# A nanobody against an ArsR family regulator

A single phenylalanine sits in a run of acidic residues on a loop near this target's C-terminus. The target is an ArsR family transcriptional regulator from Halobacteria, and the site combines several loops with a helix rich in glutamate. All structures and effects on binding described here are predictions, and they may be mistaken.

Target sequence: MSETDTGAADAGPFAEQQRLFTLLSQDTRHLIIQELLGHPAHLMSLAELEYMTGKSQAAIKDQLETLIDAGLLARYTYDPSEGTRDLPSQFYGFTEQGVEVLHDYKYLRGLPVARALYENTRKTEKIERHESAPRPELPDGVADALEFDEPDLDAVDGGTNR

Starting nanobody: QVQLVESGGGLVQAGGSLRLSCAASGFISSNYVMWWYRQAPGKEREWVAAIRGINGRTWYADSVKGRFTISRDNAKNTVYLQMNSLKPEDTAVYYCNVQNYPSGRAGKNYWGQGTQVTVSA

This is the structural model for those sequences.
């Protein structure tokens, strides 16, 4: 009796918030989330994440595991690319829980900025190939939550003299 | 839904030419990437060429540079692969893929059924 009453009633509304801020604020996890928000498919291979975040492969794998165990990300496999030379078949992206958390904590307001930052990063030929490679469709709930009014990149860059 | 239909494959002698077409039906945003892939029997699928719809930028695999040219006709939602100086090692099923990036939406991809290209010695 007391355990259920104490645990549920005493978990204050800010305990969950603080846990999520701690989870989302670690440097590498934050960069992973930022790059996923900016990516045009919102699904990135391990090679794409390593390049775009500038973090070691080991650090990326550790932090992806943490985010997956927390239910914010999932691994998505694209079966038609299995066995294809020089194409990724495994990708990382948000879950429905993940986009709900990002929405509740106002991260999704940053989608246009994250997209612009992603598009302005110089990419190697390998990363351009991975970016353009076919990949799974996100669940409808996730895809809908990530919808936004995309800025005209030419207007952001090309029209100003200063 | 988007459907892709490849055409233009066939049998040709080494040194010959073929022009492949990939016609898309349904909605394709201006910000797409269209790919040609190929797969020979018993081998892994490999990319051949790509074109980005919004700015016309192209990419080619090293094995086809100088011989193949990808181009687009946005009015017809069609992408072409002009294949010149064909070699027996170009023999494969050629697949069209489009990665469609609607503005402010998650990208989706679609595959065609493929068209056979056979280059005889």
């Amino acid at each position: 009796m007391s355990e259920t009453d104490t645990g549920a009633a005493d978990a204050g509304p800010f305990a969950e918030q603080q846990r999520l801020f701690t989870l989302l604020s670690q440097d590498t996890r934050h960069l992973i989330i930022q790059e996923l928000l900016g990516h045009p498919a919102h699904l990135m291979s391990l090679a794409e994440l390593e390049y775009m975040t500038g973090k070691s492969q080991a650090a990326i794998k550790d932090q992806l595991e943490t985010l997956i165990d927390a239910g914010l990300l999932a691994r998505y496999t694209y079966d038609p690319s299995e066995g294809t030379r020089d194409l990724p078949s495994q990708f990382y992206g948000f879950t429905e829980q993940g986009v709900e958390v990002l929405h509740d904590y106002k991260y999704l307001r940053g989608l246009p900025v994250a997209r612009a930052l992603y598009e302005n990063t110089r990419k190697t030929e390998k990363i351009e190939r991975h970016e353009s490679a076919p990949r799974p469709e996100l669940p409808d709930g996730v895809a809908d939550a990530l919808e936004f009014d995309e800025p005209d990149l030419d207007a952001v860059d090309g029209g100003t003299n200063r | 839904q988007v459907q892709l239909v490849e055409s233009g494959g066939g049998l040709v002698q080494a040194g010959g030419s073929l022009r492949l077409s990939c016609a898309a039906s349904g909605f394709i945003s201006s910000n797409y990437v269209m790919w040609w892939y190929r797969q020979a029997p018993g081998k892994e699928r490999e990319w051949v060429a790509a074109i980005r719809g919004i700015n016309g930028r192209t990419w080619y695999a090293d094995s086809v540079k100088g011989r193949f040219t990808i181009s687009r006709d946005n009015a017809k939602n069609t992408v072409y692969l002009q294949m010149n100086s064909l070699k027996p090692e170009d023999t494969a099923v050629y697949y069209c893929n489009v990665q469609n990036y609607p503005s402010g939406r998650a990208g989706k991809n679609y595959w065609g059924q493929g068209t056979q290209v056979t280059v005889s010695a």

Numbering runs sequentially along each chain and follows no antibody scheme. In the starting model, the nanobody's CDR1 and CDR2 meet the helix around target E131 and S132, while its framework covers target Y78, L87 and P134. CDR3 stretches from target P40 and A41 to the phenylalanine, F148. Each design mutates the current lead, the best design so far, and is compared with it.

## CDR2 and the CDR3 loop

Q: What does R52I do in the nanobody's CDR2?

A: It is predicted to be strongly deleterious. R52 forms a salt bridge with target E131, and with isoleucine the model finds no reliable binding pose. A short hydrocarbon side chain cannot pair with a carboxylate, so the lost charge is a likely cause. The starting design remains the lead.

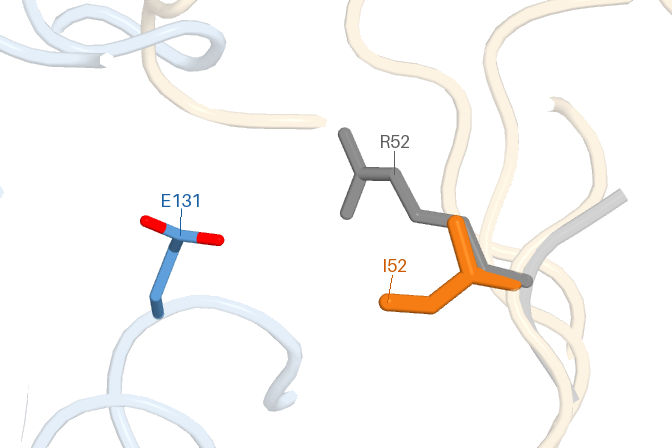
R52I near target E131, with the old side chain in gray, the new one in orange and target residues in blue. Only one of the repeated predictions is pictured each time, with dashes for its possible hydrogen bonds; the discussion ignores those that don't recur across predictions.

Q: How does G107K in CDR3 fare?

A: The modelled interaction gets much weaker. The backbone of G107 hydrogen-bonds to the backbone of target P40, whereas the lysine variant has no dependable pose. A long, charged side chain may be hard to fit where two main chains come so close. The mutation is dropped.

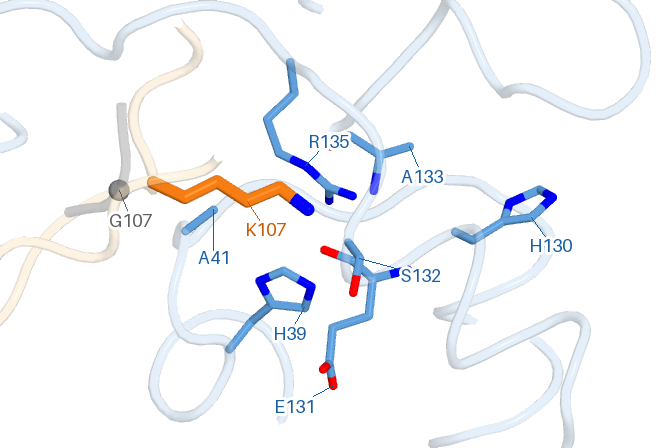
G107K with target residues including H39, A41, E131 and R135.

Q: What happens when CDR3 takes N97Y, Y101D and R105N together?

A: The trio is predicted to be deleterious and is not kept. In the lead, N97 rests on target P134, Y101 lies against P40 and A41 and hydrogen-bonds to the E131 backbone, and R105 pairs with E147. The variant docks differently: Y97 meets target V156, while D101 and N105 only graze target H30 and Y105, respectively. Losing a ring and a positive charge could undermine the original pose, but the three effects cannot be separated.

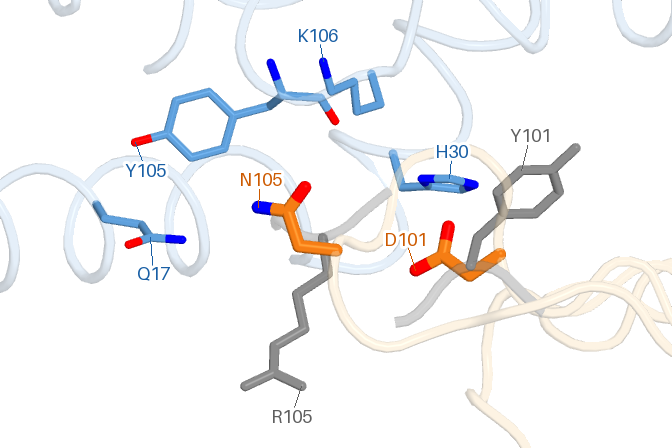
Y101D and R105N in the variant's pose, with target Q17, H30, Y105 and K106.

Q: What about G104M, in the middle of CDR3?

A: This mutation is predicted to be beneficial. G104 uses its backbone to hydrogen-bond with target F148 and E150. Methionine instead nestles against target H42, A143, L146 and E147, and its flexible, nonpolar side chain plausibly suits that partly hydrophobic patch. Nearby, nanobody P102 gains contact with target P40, and R105 replaces A106 against target A143. The current lead now carries M104.

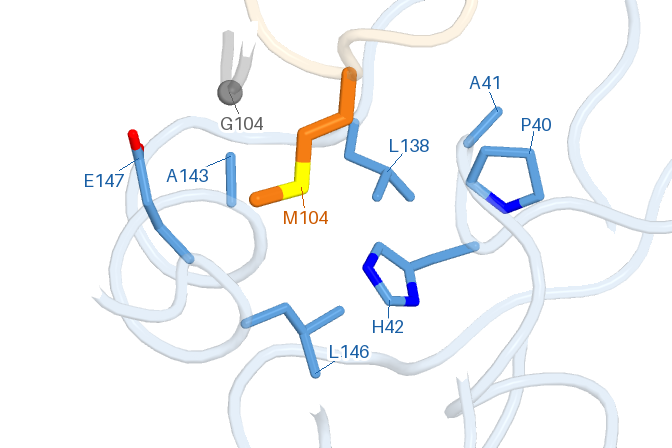
G104M with target residues including H42, A143, L146 and E147.

Q: What is the effect of G107A on this lead?

A: It is predicted to be highly deleterious. Here G107 only brushes target R135 and E137, yet adding a methyl group leaves no convincing pose. Those light contacts do not explain the result. This arrangement of the loop may need glycine's flexibility, and the lead keeps it.

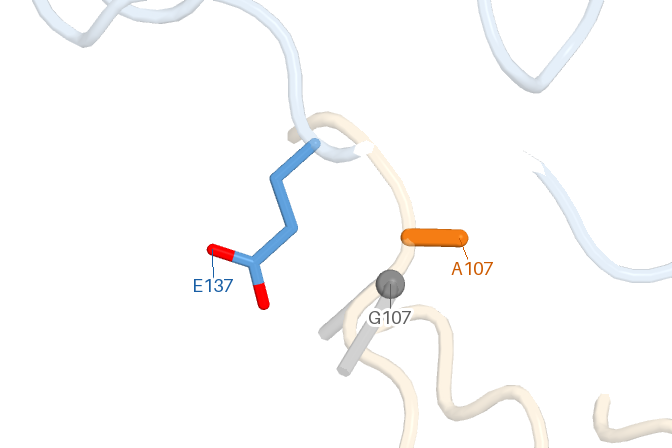
G107A beside target E137.

Q: And N100D, also in CDR3?

A: The modelled interaction weakens sharply, so N100 stays. The asparagine has no consistent contact with the target, and the aspartate variant cannot be docked with confidence. Contacts offer no explanation, although an extra negative charge may be unwelcome near so acidic a protein.

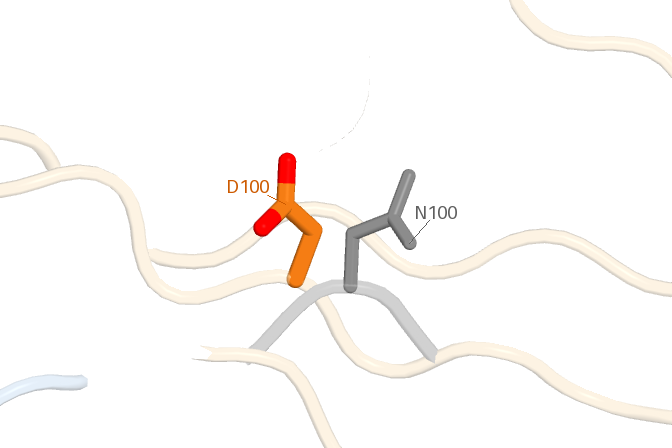
N100D, with no target residue close enough to be drawn.

## The surface around target S132 and P40

Q: What comes of combining W35F, W59Q and Q99M, one in each CDR?

A: Together they are predicted to be strongly deleterious. W35 covers target L87, S132, A133 and P134 and hydrogen-bonds to the S132 backbone. W59 lies along target E125, E128, R129 and S132, and Q99 hydrogen-bonds to the R135 backbone. The mutations shrink both tryptophans and remove hydrogen-bonding groups at 35 and 99. Any of these could account for the lack of a stable pose, and none is kept.

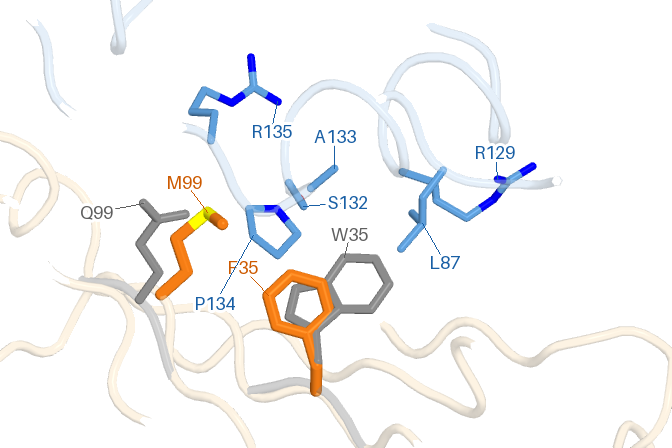
W35F and Q99M with target L87, R129, S132, A133, P134 and R135.

Q: How does the CDR3 mutation Y101R turn out?

A: Predicted binding is far weaker. Y101 sits against target P40, A41 and E131 and hydrogen-bonds to the E131 backbone. Arginine gives no trustworthy pose, despite the nearby glutamate. Since the design with aspartate here also did worse, a flat ring seems to suit this surface better than either charge. Y101 stays.

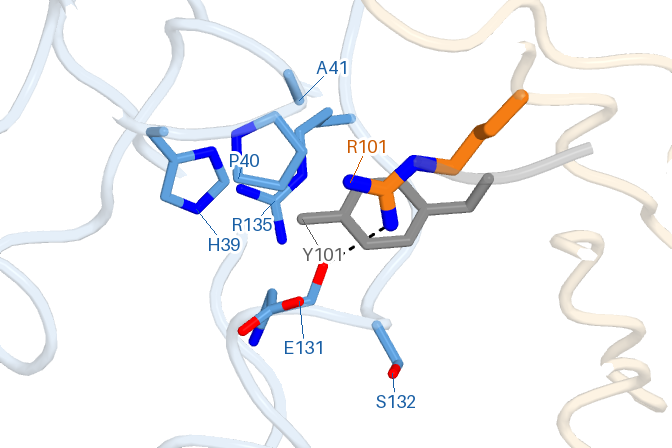
Y101R with target residues including P40, A41 and E131.

Q: What do V33N in CDR1 and S103Y and G107A in CDR3 do as a set?

A: The modelled interaction gets stronger, and all three enter the current lead. N33 touches target S132 as valine did, A107 settles on target A41, and Y103, like the serine before it, finds no lasting partner. The pose shifts: nanobody Y37 moves from target L87 to P80, S81 and P134, and Y101 loses its hydrogen bond to the E131 backbone. No single mutation can take the credit. G107A was very costly alone, so its effect appears to depend on the accompanying changes.

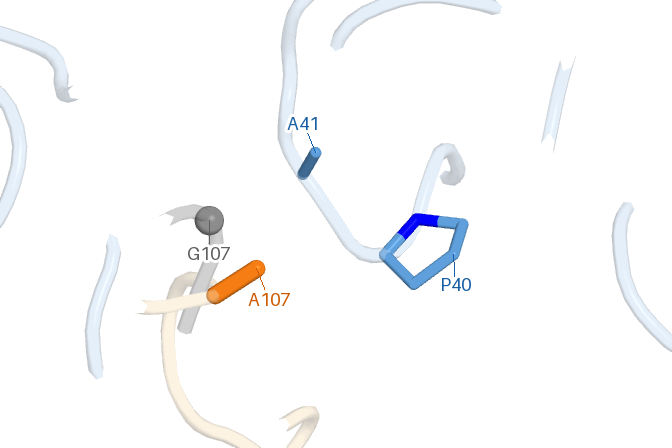
G107A in the variant's pose, with target P40 and A41.

## The acidic loop and the glutamate-rich helix

Q: What does M104F do in CDR3?

A: It is predicted to be strongly deleterious. In the shifted pose, M104 lies against target F148, D149 and E150, with a backbone hydrogen bond to F148. Phenylalanine keeps all of these. Elsewhere, Y37 leaves target P80 and S81, but new hydrogen bonds also form, so the contacts do not readily explain the drop. A rigid ring may fit less comfortably than methionine, which is retained.

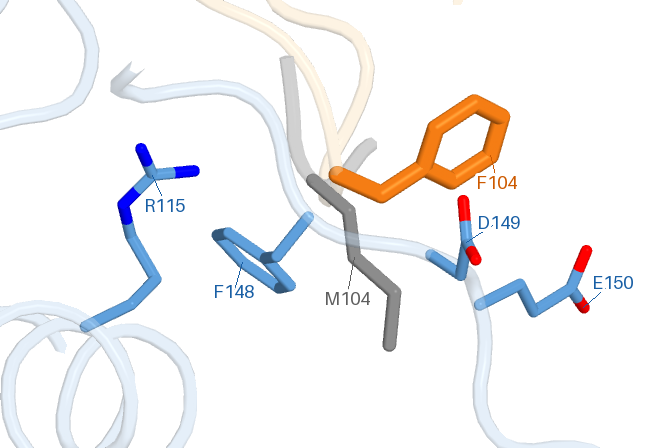
M104F with target R115, F148, D149 and E150.

Q: How do N33T, N55W and N97D, spread across the CDRs, compare with the lead?

A: The modelled interaction becomes much weaker, and the lead is unchanged. N33 touches target S132, N55 hydrogen-bonds to E128, and N97 rests on P134. With all three replaced, no credible pose emerges. A bulky ring in place of a small polar group, or a new charge against proline, could be responsible, but neither is tested alone.

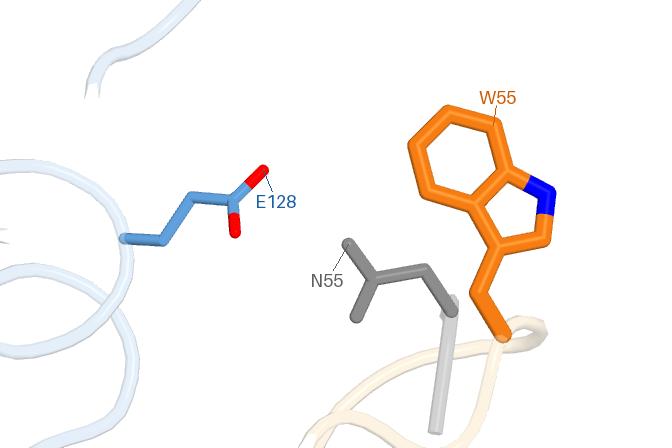
N55W next to target E128.

Q: What is the result of W59L in CDR2 with Q99R and R105K in CDR3?

A: This set is predicted to be heavily deleterious and is discarded. W59 spans the target helix and hydrogen-bonds to E125, Q99 touches P134 and bonds to the R135 backbone, and R105 pairs with E147. The variant has no well-defined pose. Leucine lacks tryptophan's breadth and its hydrogen-bond donor, and arginine at 99 brings a positive charge toward target R135. Lysine preserves the charge at 105, though its own effect is unknown.

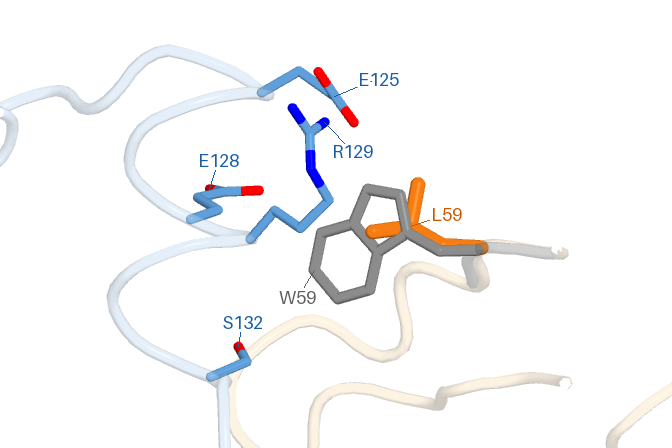
W59L with target E125, E128, R129 and S132.

Q: What happens with M104G, which restores the starting residue?

A: The reversal is predicted to be beneficial, and the current lead takes G104. Glycine gives up methionine's packing on target F148, D149 and E150 but keeps the backbone hydrogen bond to F148. Nanobody Y103 now packs against F148, and R105 gains a hydrogen bond to that residue's backbone. Methionine helped when 103 was serine, but beside tyrosine, removing it seems to let both neighbours engage the loop.

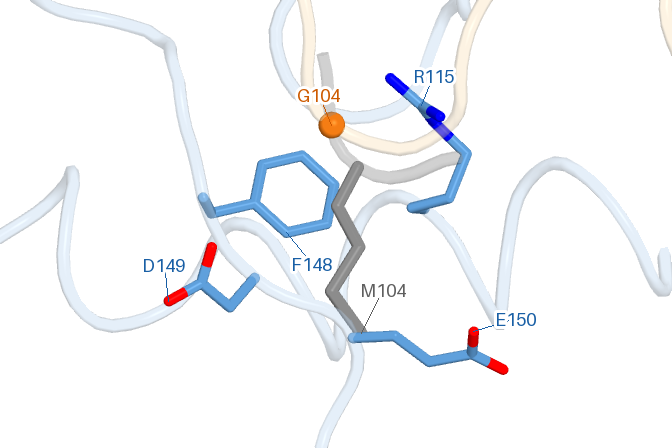
M104G with target R115, F148, D149 and E150.

Q: And Y103S, another return to a starting residue?

A: The modelled interaction gets far weaker. Y103 lies against target R115, F148 and E150, while serine barely reaches the last two. R105 loses its bond to the F148 backbone and switches its salt bridge from D149 to E147, and N109 loses its hydrogen bond to target Y78. This single mutation suggests that the ring both supplies packing and helps position CDR3. Y103 is kept.

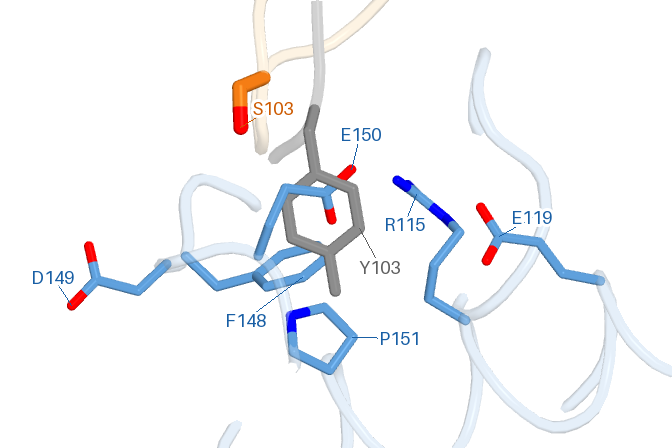
Y103S with target residues including R115, F148 and E150.

## CDR1 and CDR3 across the site

Q: What follows from W35Y in CDR1 plus A106K and N109D in CDR3?

A: The combination is predicted to be very deleterious, with no reliable pose, and is left behind. W35 covers target L87 and S132 to P134, A106 skims A143 and E147, and N109 hydrogen-bonds to Y78 and, through its backbone, to E137. Tyrosine may not reproduce tryptophan's bond to the S132 backbone, and aspartate could be repelled by E137. Lysine's share of the effect is unclear.

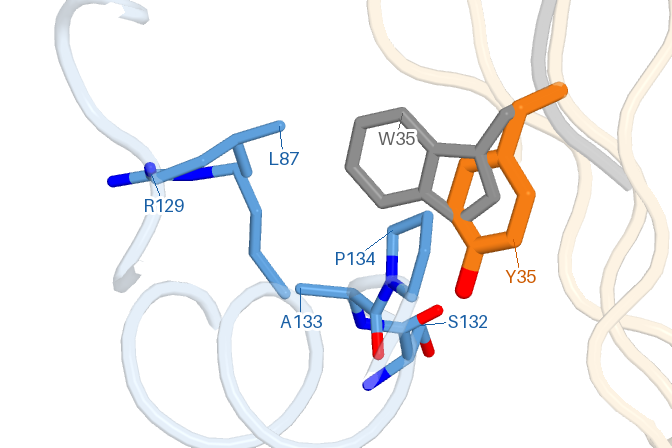
W35Y with target L87, R129, S132, A133 and P134.

Q: How does a design with N33H, Y103V and A107I do?

A: Its modelled interaction is much weaker, so the lead stands. H33 still touches target S132 and I107 still touches A41. V103 keeps contact with F148 and E150 but does not reach R115. Farther away, nanobody R52 loses its salt bridge to target E128, and W111 stops packing on Y78. Losing the ring at 103 fits the serine result, though the larger residues at 33 and 107 may also disturb the fit.

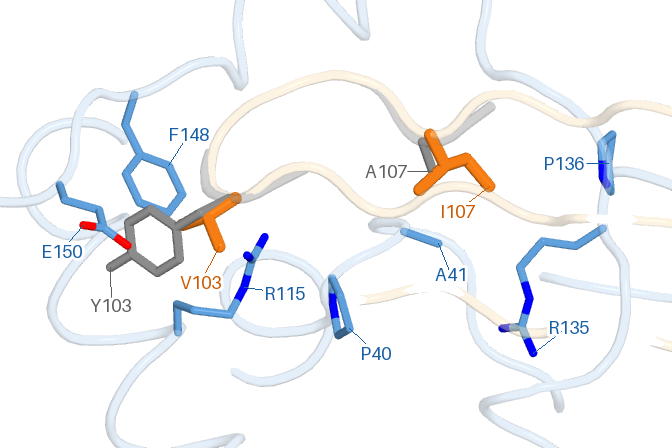
Y103V and A107I with target residues including A41, R115, F148 and E150.

Q: What does R105W do on its own?

A: It is predicted to be strongly deleterious, and R105 stays. Arginine lies along target E147, hydrogen-bonds to the F148 backbone and forms a salt bridge with D149. Tryptophan yields no convincing pose, probably because a bulky, neutral ring cannot complement this acidic stretch.

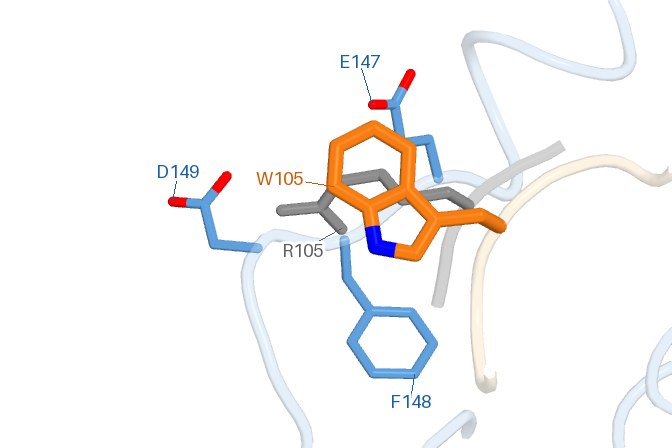
R105W with target E147, F148 and D149.

Q: What is the effect of G104L in CDR3?

A: Predicted binding falls steeply, and G104 is retained. Leucine packs against target R115 and F148 in place of glycine's backbone hydrogen bond to F148. Y103 loses its contact with F148, and R105 loses its bond to that backbone. As with methionine and phenylalanine, a large side chain next to Y103 appears to cost more than it contributes.

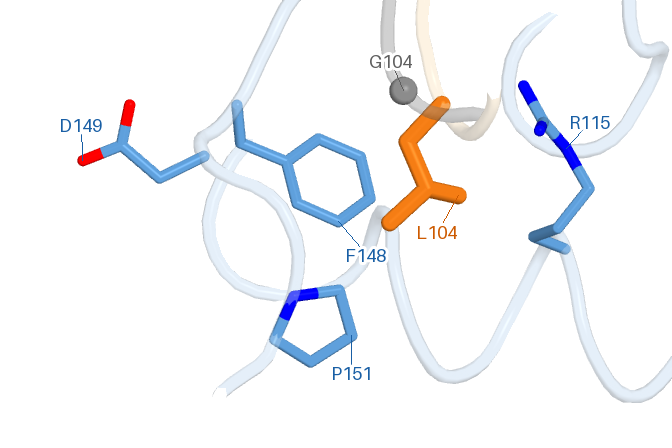
G104L with target R115, F148, D149 and P151.

## The whole interface

The best design overall is the lead produced by M104G. It differs from the start by V33N, S103Y and G107A, is predicted to bind far better, and has a confidently modelled interface.

Final nanobody: QVQLVESGGGLVQAGGSLRLSCAASGFISSNYNMWWYRQAPGKEREWVAAIRGINGRTWYADSVKGRFTISRDNAKNTVYLQMNSLKPEDTAVYYCNVQNYPYGRAAKNYWGQGTQVTVSA

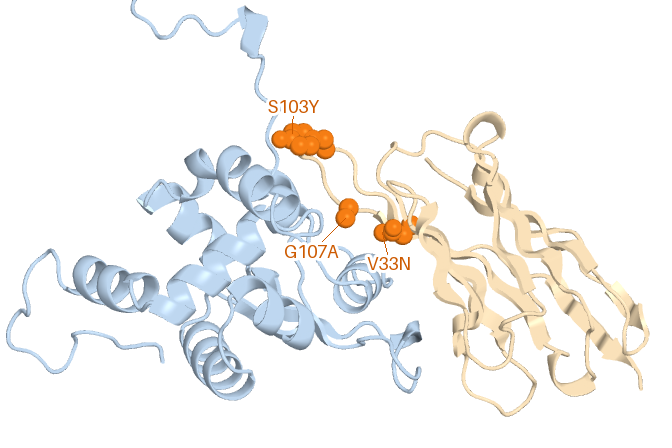
The final complex, with the target in pale blue, the nanobody in pale orange and side chains that differ from the start as orange spheres.

The predictions favor arginine facing the target's acidic patches: nanobody R52 at E128 and E131, and R105 at E147 and D149. Hydrophobic replacement of either is very costly. Nanobody R57 and K108 add salt bridges to target E128 and E137, though neither was mutated.

They also favor aromatic side chains, with nanobody Y101 on target P40 and A41 and Y103 on R115, F148 and E150. W35 over target S132 to P134 and W59 along the helix look worth keeping, although they were only changed alongside other residues. Polar N109, together with W111, holds target Y78.

Within CDR3, the predictions favor small residues at two places. Glycine at 104 suits the F148 backbone once Y103 is present, and alanine at 107 fits against target A41 in the design that also carries N33 and Y103. The changes to avoid are bulk at 104 beside Y103, long side chains at 107, loss of the rings at 101 and 103, and new aspartates in CDR3, which appear only in designs predicted to bind more weakly.